The target is bifunctional protein BirA from Bacteroidota.

Target sequence: MDRVEDFTVFAARYQTNGRGQKGNTWESAVGENLTFSILVKPKFIKAEDQFLISQITTLGIVNYLKNRGITASIKWPNDIYVYNRKICGILIEHYLGGDKLSASIIGIGLNLNQKKFASDAPNPTSVINETGKSLVVENELELLASAIEGLYNEIDVANFEYLAKKTEADYLSHLYHINEFYLYEDTATNERFEAKITGIDKCACLLLERRDGCVKSYAFKEIRYILNL

Starting binder: MKIEEIEPGVWAYDFESDGKKYRIIIRPYEEYSEEDIKLIASLLKSEVILQGYDIEALSPELSKVAKKLLGVDVKIEVL

The predicted pose of the binder on its target:
């Protein structure tokens, strides 16, 4: 069998003794949040379907937060929000073998016990700020990883098309700003315009519909959310 | 992603994050394929980026987990 197993959860924890020795604006205490990485080695996911990994990961996090009494949304593509505040960020790297996804590395940072944040836009939040309850990091890591693993293990080759469509529908139903008009900025033209998110296309680009009914797809760096925070 | 075998059985992976340059040095206890070493390097890179505050505090914990879970010795350097 493979030496590095599918769904390997890697979490390095360390504690500072309260030192901000980087000579800059370092203010975050290490060990307060859920920071960890997951290696997945899916066997039957095509390269063109790689966004399914993002959808599974974000939905697993949303499900975990729901069990903690927190209603969360997904800011496309991979940020998790509570109302207008960011609680979790995700970084994913994909590795291809031919036309197949051979591996993905999923980096997760979820704010758990951190109460104070340096100035940031968008405004950050944490589980403790939303619930008033401090939690044991190791226990919560296990629960969060299990929520993601559960969704990952539900995907199979026999029912792939159905399960992928269901997963995408679930992802879209949790999108931050879905089906309501908000302000966006086209990064190439600097044009600001009102639009509603109607979905994502096959390339996982964001579909924005203007008030006149015109629909255009945007890649991540082609569009900016204009937030009133 | 490029990983280099800098000595027999010793691999190095360099990356840049947030204006800083890092080197991850990986020494497996047994033979791994180059592909497995690349995945291990990527996993470690992800952890450095996620936690990326104090390398002196981070490196010992990364090394402990990497040894136990992956069977490798790891050293992180700031270049």
């Amino acid at each position: 069998m493979d030496r590095v197993e599918d769904f390997t959860v890697f979490a390095a924890r360390y504690q500072t003794n309260g030192r901000g020795q980087k000579g800059n604006t370092w203010e975050s205490a290490v060990g307060e949040n859920l920071t960890f990485s997951i290696l997945v080695k899916p066997k039957f996911i095509k390269a063109e379907d790689q966004f399914l990994i993002s959808q599974i990961t974000t939905l697993g996090i949303v499900n975990y937060l729901k069990n903690r009494g927190i209603t969360a949304s997904i800011k496309w593509p991979n940020d998790i929000y509570v109302y207008n505040r960011k609680i979790c960020g995700i970084l994913i790297e994909h590795y291809l073998g031919g036309d197949k996804l051979s591996a993905s590395i999923i980096g997760i940072g979820l704010n758990l016990n951190q109460k104070k944040f340096a100035s940031d836009a968008p405004n950050p939040t944490s589980v403790i700020n939303e619930t008033g309850k401090s939690l044991v990091v190791e226990n919560e890591l296990e629960l969060l990883a299990s929520a993601i693993e559960g969704l990952y293990n539900e995907i199979d080759v026999a029912n792939f098309e159905y399960l992928a469509k269901k997963t995408e529908a679930d992802y879209l139903s949790h999108l931050y700003h879905i089906n309501e008009f908000y302000l966006y900025e086209d990064t190439a033209t600097n044009e600001r315009f009102e639009a509603k998110i109607t979905g994502i296309d096959k390339c996982a680009c964001l579909l924005l519909e203007r008030r006149d009914g015109c629909v255009k797809s945007y890649a991540f760096k082609e569009i900016r959310y204009i937030l009133n925070l | 992603m490029k990983i280099e075998e800098i000595e027999p059985g010793v691999w190095a992976y360099d990356f840049e994050s947030d204006g800083k340059k890092y080197r991850i040095i990986i020494r497996p206890y047994e033979e791994y394929s180059e592909e497995d070493i690349k995945l291990i390097a990527s996993l470690l890179k992800s952890e450095v980026i996620l936690q990326g505050y104090d390398i002196e505090a981070l490196s010992p914990e990364l090394s402990k987990v990497a040894k136990k879970l992956l069977g490798v010795d790891v050293k992180i350097e700031v270049l």

All structures and binding outcomes here are computed predictions, not laboratory measurements.

What does E47D/L50K/L62T/V65F, spanning both helices, do to the starting binder?

Prediction: It is expected to reduce affinity greatly. Originally, binder E47 hydrogen-bonds to target A12 and S37, binder L50 lies against target F36, G107 and I108, and binder L62 and V65 cover target F10. The variant cannot be placed reliably on the target. A shorter reach at 47 and lost hydrophobic packing are plausible but inseparable causes. The start remains the incumbent, the best design so far.

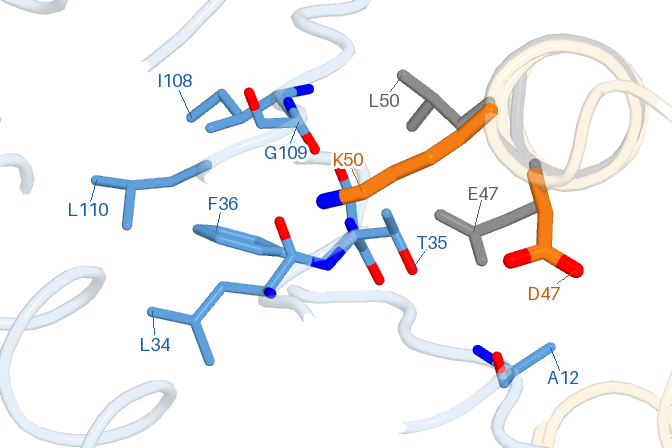
L50K and E47D are overlaid on the earlier pose near target A12, T35, F36 and I108, with old side chains gray, new ones orange and target residues blue. In every panel, a dashed line is a polar contact in that particular model; only those that persist from model to model count as bonds in the text.

How does E47I, in helix 1, fare alone?

Prediction: Expected affinity is about the same, so the incumbent stays. Isoleucine gives up glutamate's hydrogen bonds and rests against target F10, T35 and F36. Binder S46 and Q51 also lose hydrogen bonds, while the backbone of binder L43 gains one to target S37. Shedding a partly buried charge may offset the losses.

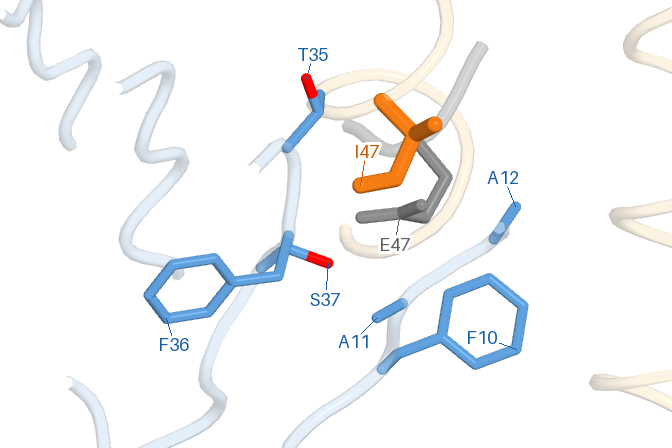
E47I is shown with target F10, T35, F36 and S37.

What if the change is E47Q?

Prediction: This variant is predicted to bind more tightly. Glutamine keeps the packing against target F10 and F36 and a hydrogen bond to target S37, though the bonds to the target backbone disappear. Binder L39 gains contact with target V4 and A103. A neutral amide is cheaper to remove from water than a carboxylate and, unlike isoleucine, still forms hydrogen bonds, which may explain the advantage. E47Q is carried forward.

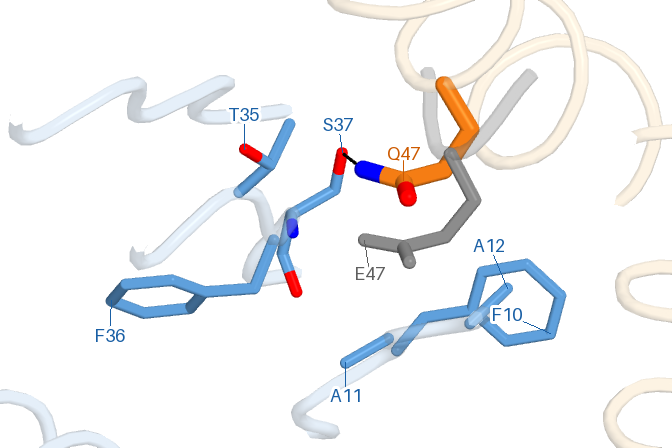
E47Q is shown with target F10, A12, F36 and S37.

What follows from S46N at the neighboring position?

Prediction: The change is expected to reduce affinity and is dropped. The binder's serine hydrogen-bonds to target S37, whereas asparagine instead leans on target G107. Binder L39 and L43 also lose some packing. The larger side chain probably fits less well where the helix meets the target's strands.

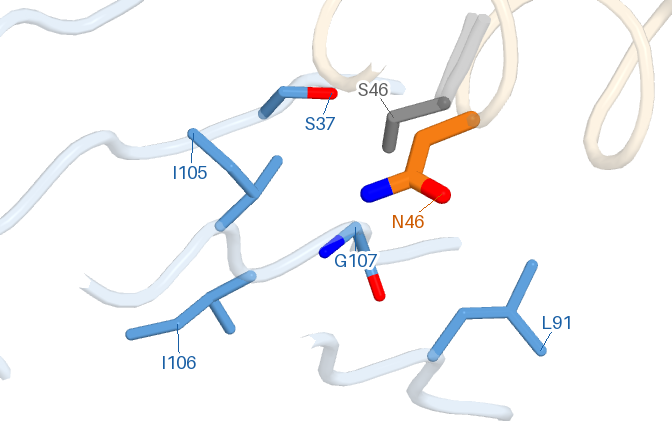
S46N appears beside target S37, L91 and G107.

How does E30A/L43F/I49T/K67L compare with the incumbent?

Prediction: Much weaker binding is predicted, and the incumbent stands. Beforehand, the binder's loop residue E30 forms a salt bridge with target R3, binder L43 nestles among target F10, S37, L39 and I105, and binder I49 meets target L91. Binder K67 is peripheral. No dependable arrangement emerges afterward, but alanine cannot form the bridge, and phenylalanine may crowd the leucine's site.

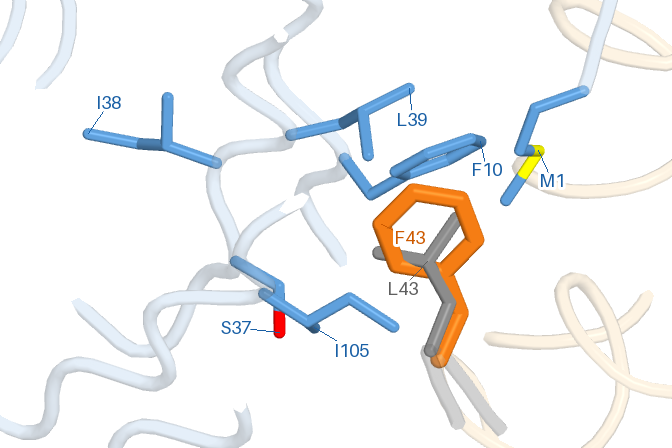
L43F appears among target F10, S37, L39 and I105.

What is the effect of S42G/I49H/Y53K/A57P?

Prediction: Together these changes are expected to enhance affinity, and all join E47Q in the new incumbent. In helix 1, glycine loses serine's hydrogen bond to target Y95, and histidine only grazes target L91, where isoleucine packs. Binder loop position 53 lets go of target V30, while position 57 in helix 2 makes no lasting contact either way. These thinner contacts do not explain the gain.

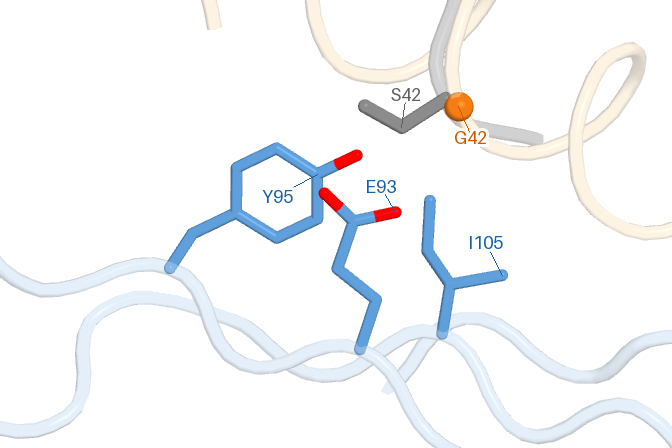
S42G is drawn with target E93, Y95 and I105.

Where does K38W/G42I/L50Q/L58E lead?

Prediction: The variant is predicted to bind far more weakly and is discarded. Binder W38 and I42 add packing against target Y95, but binder L43 loses target I105, and position 58 loses its faint contacts. Binder Q50 occupies leucine's place over target T35, G107 and I108. An amide may be poorly satisfied there, or bulk at 42 may disturb neighboring packing.

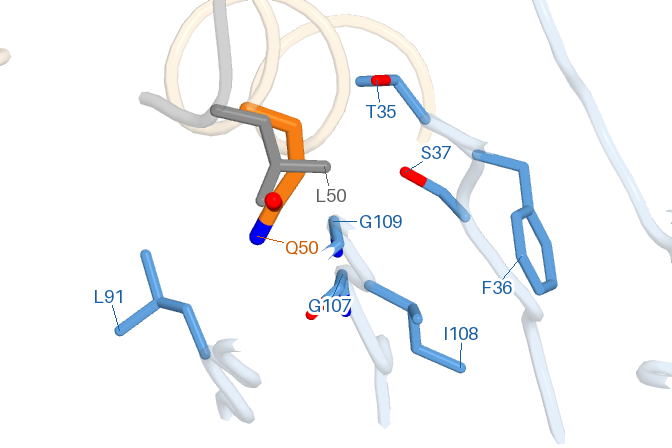
L50Q is drawn with target T35, G107 and I108.

What happens with E35K/L43M/L62M/K68R?

Prediction: A large drop in affinity is expected, leaving the incumbent in place. Binder M43 keeps leucine's partners and adds target T8 and L39, while binder M62 still covers target F10 and A12. Neither K35 nor R68 of the binder steadily engages the target. The contacts offer no clear cause, although immobilizing flexible methionines may cost more than immobilizing leucines.

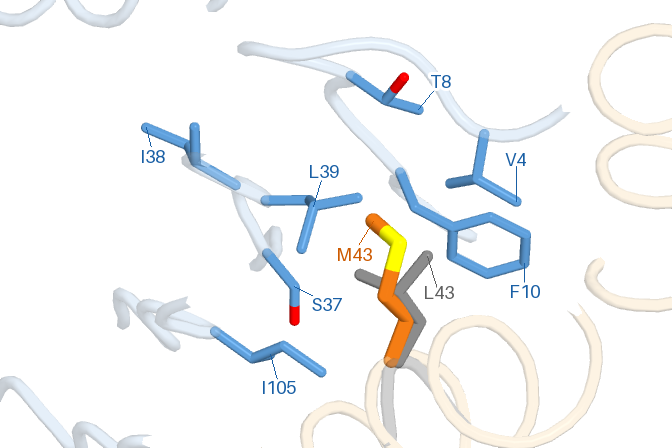
L43M is seen among target T8, F10, S37, L39 and I105.

How does helix 1 respond to K38Q/L43Y/K45R/L50K?

Prediction: This set is expected to reduce affinity sharply and is not kept. In the incumbent, L43 and L50 pack against the target's strands, K45 pairs with target E93, and K38 brushes target Y95. The variant's placement is too uncertain to assign contacts. Arginine preserves the charge, so a bulky tyrosine and a charged lysine at the leucine sites seem likelier causes.

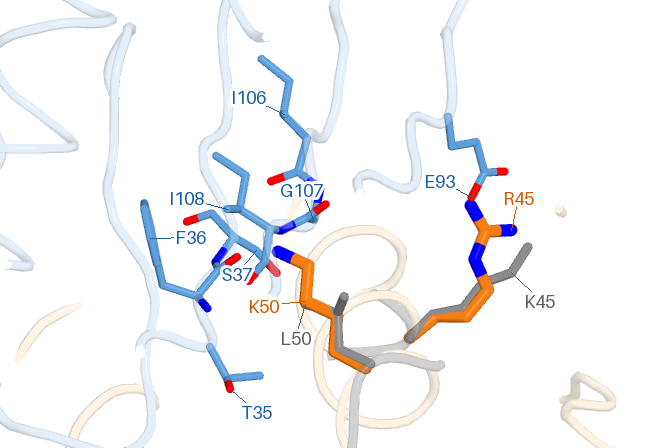
L50K and K45R are overlaid on the earlier pose near target T35, E93, G107 and I108.

What does D36E, early in helix 1, do?

Prediction: Predicted affinity is essentially unchanged, and the incumbent keeps D36. Both acidic side chains rest on target V4, suggesting that this site has room for an extra methylene but little use for it.

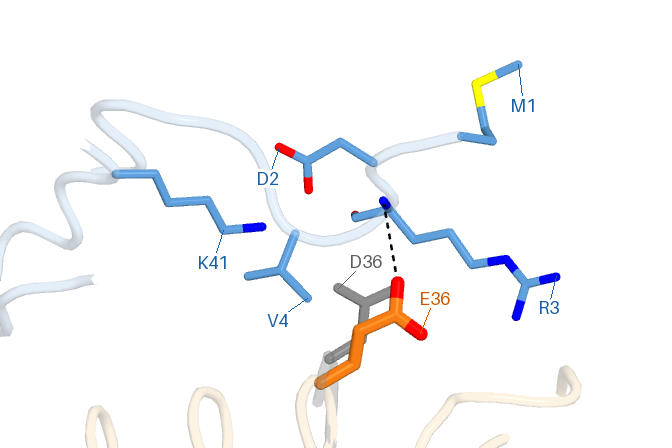
D36E is seen beside target R3, V4 and K41.

What comes of E30D/L50R/Q51S/L62F?

Prediction: Binding is predicted to be much weaker, so the incumbent holds. Binder D30 retains the salt bridge to target R3, and binder F62 retains target F10 and A12. Binder R50 keeps leucine's partners, reaches target L91 and hydrogen-bonds to the backbone of target G89, while binder S51 nearly loses target T35. Burying a charge and shortening its neighbor may outweigh the new bond.

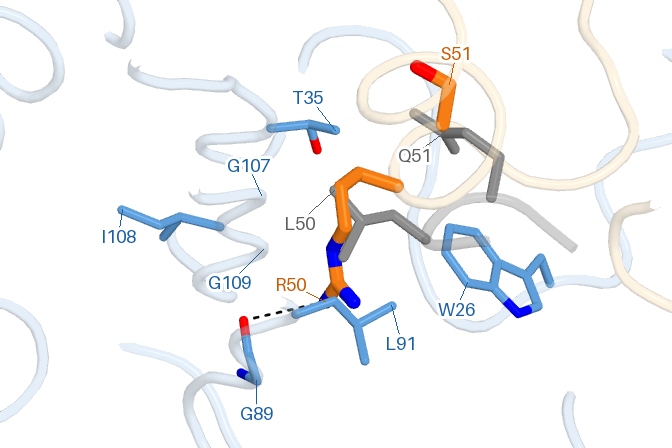
L50R and Q51S are shown with target T35, G89, L91 and G107.

How does L39I/G42A/E61Q/L70K perform?

Prediction: It is expected to reduce affinity substantially and is set aside. The binder shifts, with I39 exchanging target Y95 for target V4, A42 settling against target Y95 and I105, and position 61 losing a marginal contact. Binder K70 makes a backbone hydrogen bond to target R3 but abandons target F10, as do binder L62 and A66. Uncovering that aromatic ring is a plausible cost.

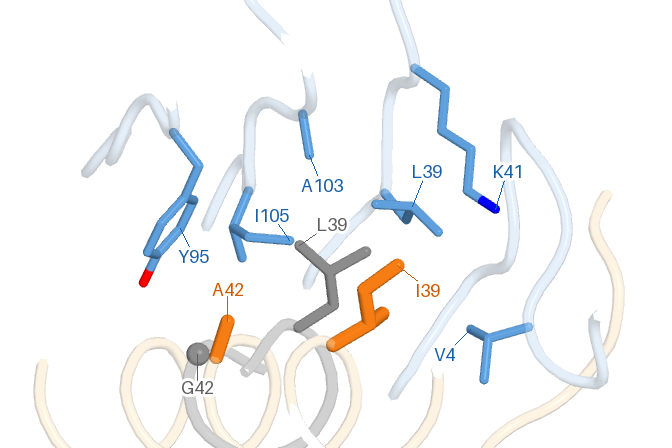
L39I and G42A appear with target V4, L39, Y95 and I105.

What if G42S/Q47E/H49I/K53Y restores those starting residues?

Prediction: The variant is predicted to bind far more weakly than the incumbent, which is retained. Binder S42 regains its hydrogen bond to target Y95, and binder E47 its bonds to the backbone of target A12 and S37. Binder positions 49 and 53 stay marginal, while binder L50 and Q51 lose packing on target T35. The extra bonds may not repay the burial of glutamate. Only A57P separates this variant from the start, so proline alone seems unlikely to explain the progress.

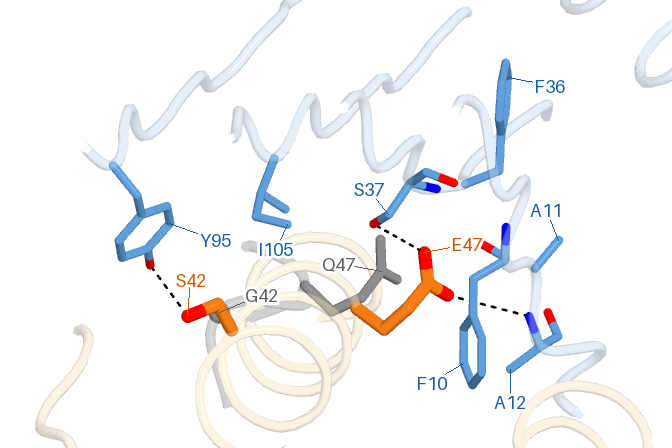
Q47E and G42S appear with target F10, A12, S37 and Y95.

What results from L39T/Q47H/L62K/A66I?

Prediction: Expected affinity falls steeply, and the incumbent remains. Before the changes, binder L39 touches target L39 and Y95, binder Q47 hydrogen-bonds to target S37, and binder Q47, L62 and A66 surround target F10. The variant has no trustworthy bound geometry. Charge and bulk around that ring could be responsible, as could histidine's different hydrogen-bonding geometry.

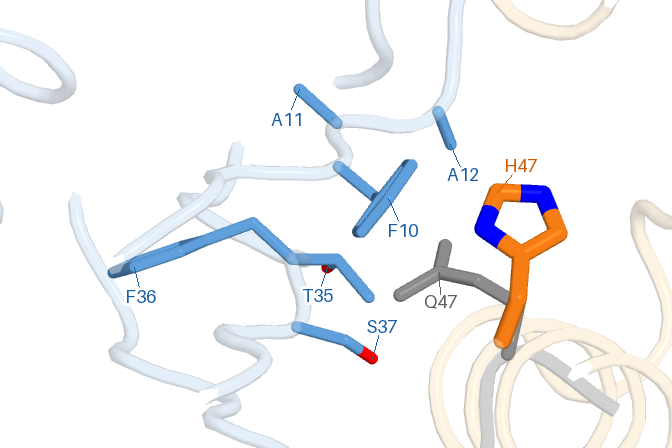
Q47H is drawn beside target F10, A12, F36 and S37.

How does E31P/K45E/L69F/L70Y affect binding?

Prediction: These changes are expected to reduce affinity markedly and are not adopted. Binder position 31 loses its backbone hydrogen bond to target R3, and charge reversal at 45 removes the salt bridge to target E93. In helix 2, F69 loses leucine's contact with target T8, and Y70 reaches target V4 as well as F10, but binder A66 leaves that ring. Any of these losses could contribute.

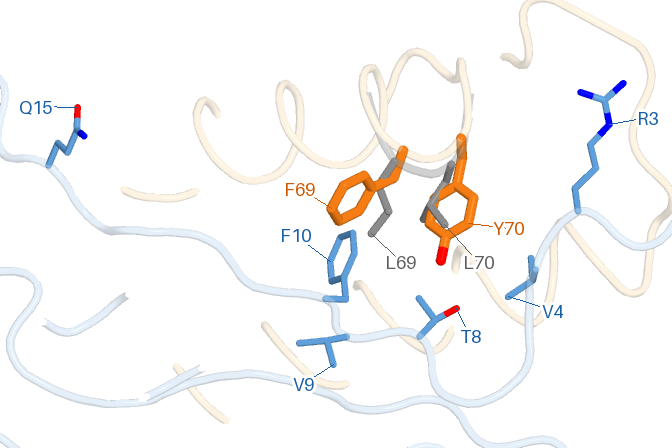
L70Y and L69F are drawn beside target V4, T8 and F10.

The best design overall carries S42G/E47Q/I49H/Y53K/A57P and is predicted to bind far more tightly than the start, with a confidently modelled interface.

Final binder: MKIEEIEPGVWAYDFESDGKKYRIIIRPYEEYSEEDIKLIAGLLKSQVHLQGKDIEPLSPELSKVAKKLLGVDVKIEVL

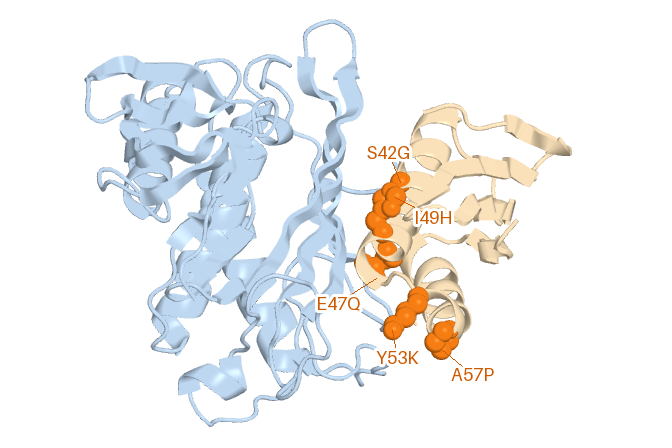
The whole final complex shows the target in pale blue, the binder in pale orange and side chains that differ from the start as orange spheres.

The predictions favor a binder that lays hydrophobic helical faces across the target's strands. Binder L43, L44, L62, V65, A66 and L70 surround target F10, and binder L50 covers target T35, G107 and I108. Beside target S37, they favor neutral hydrogen-bonding side chains, serine at binder position 46 and glutamine at 47, both supported by single changes. At the edges, an acid at binder position 30 and a base at 45 complement target R3 and E93, and position 36 accepts either acid. Binder G42, H49, K53 and P57 are supported only as a group.

The predictions disfavor asparagine at 46 and an acid at 47. With less certainty, because the changes come in combinations, they also disfavor polar or charged replacements at 50, 62 and 70, larger side chains at 43, and charge reversal at 45. Extra contacts or hydrogen bonds alone are a poor guide to predicted affinity for this target.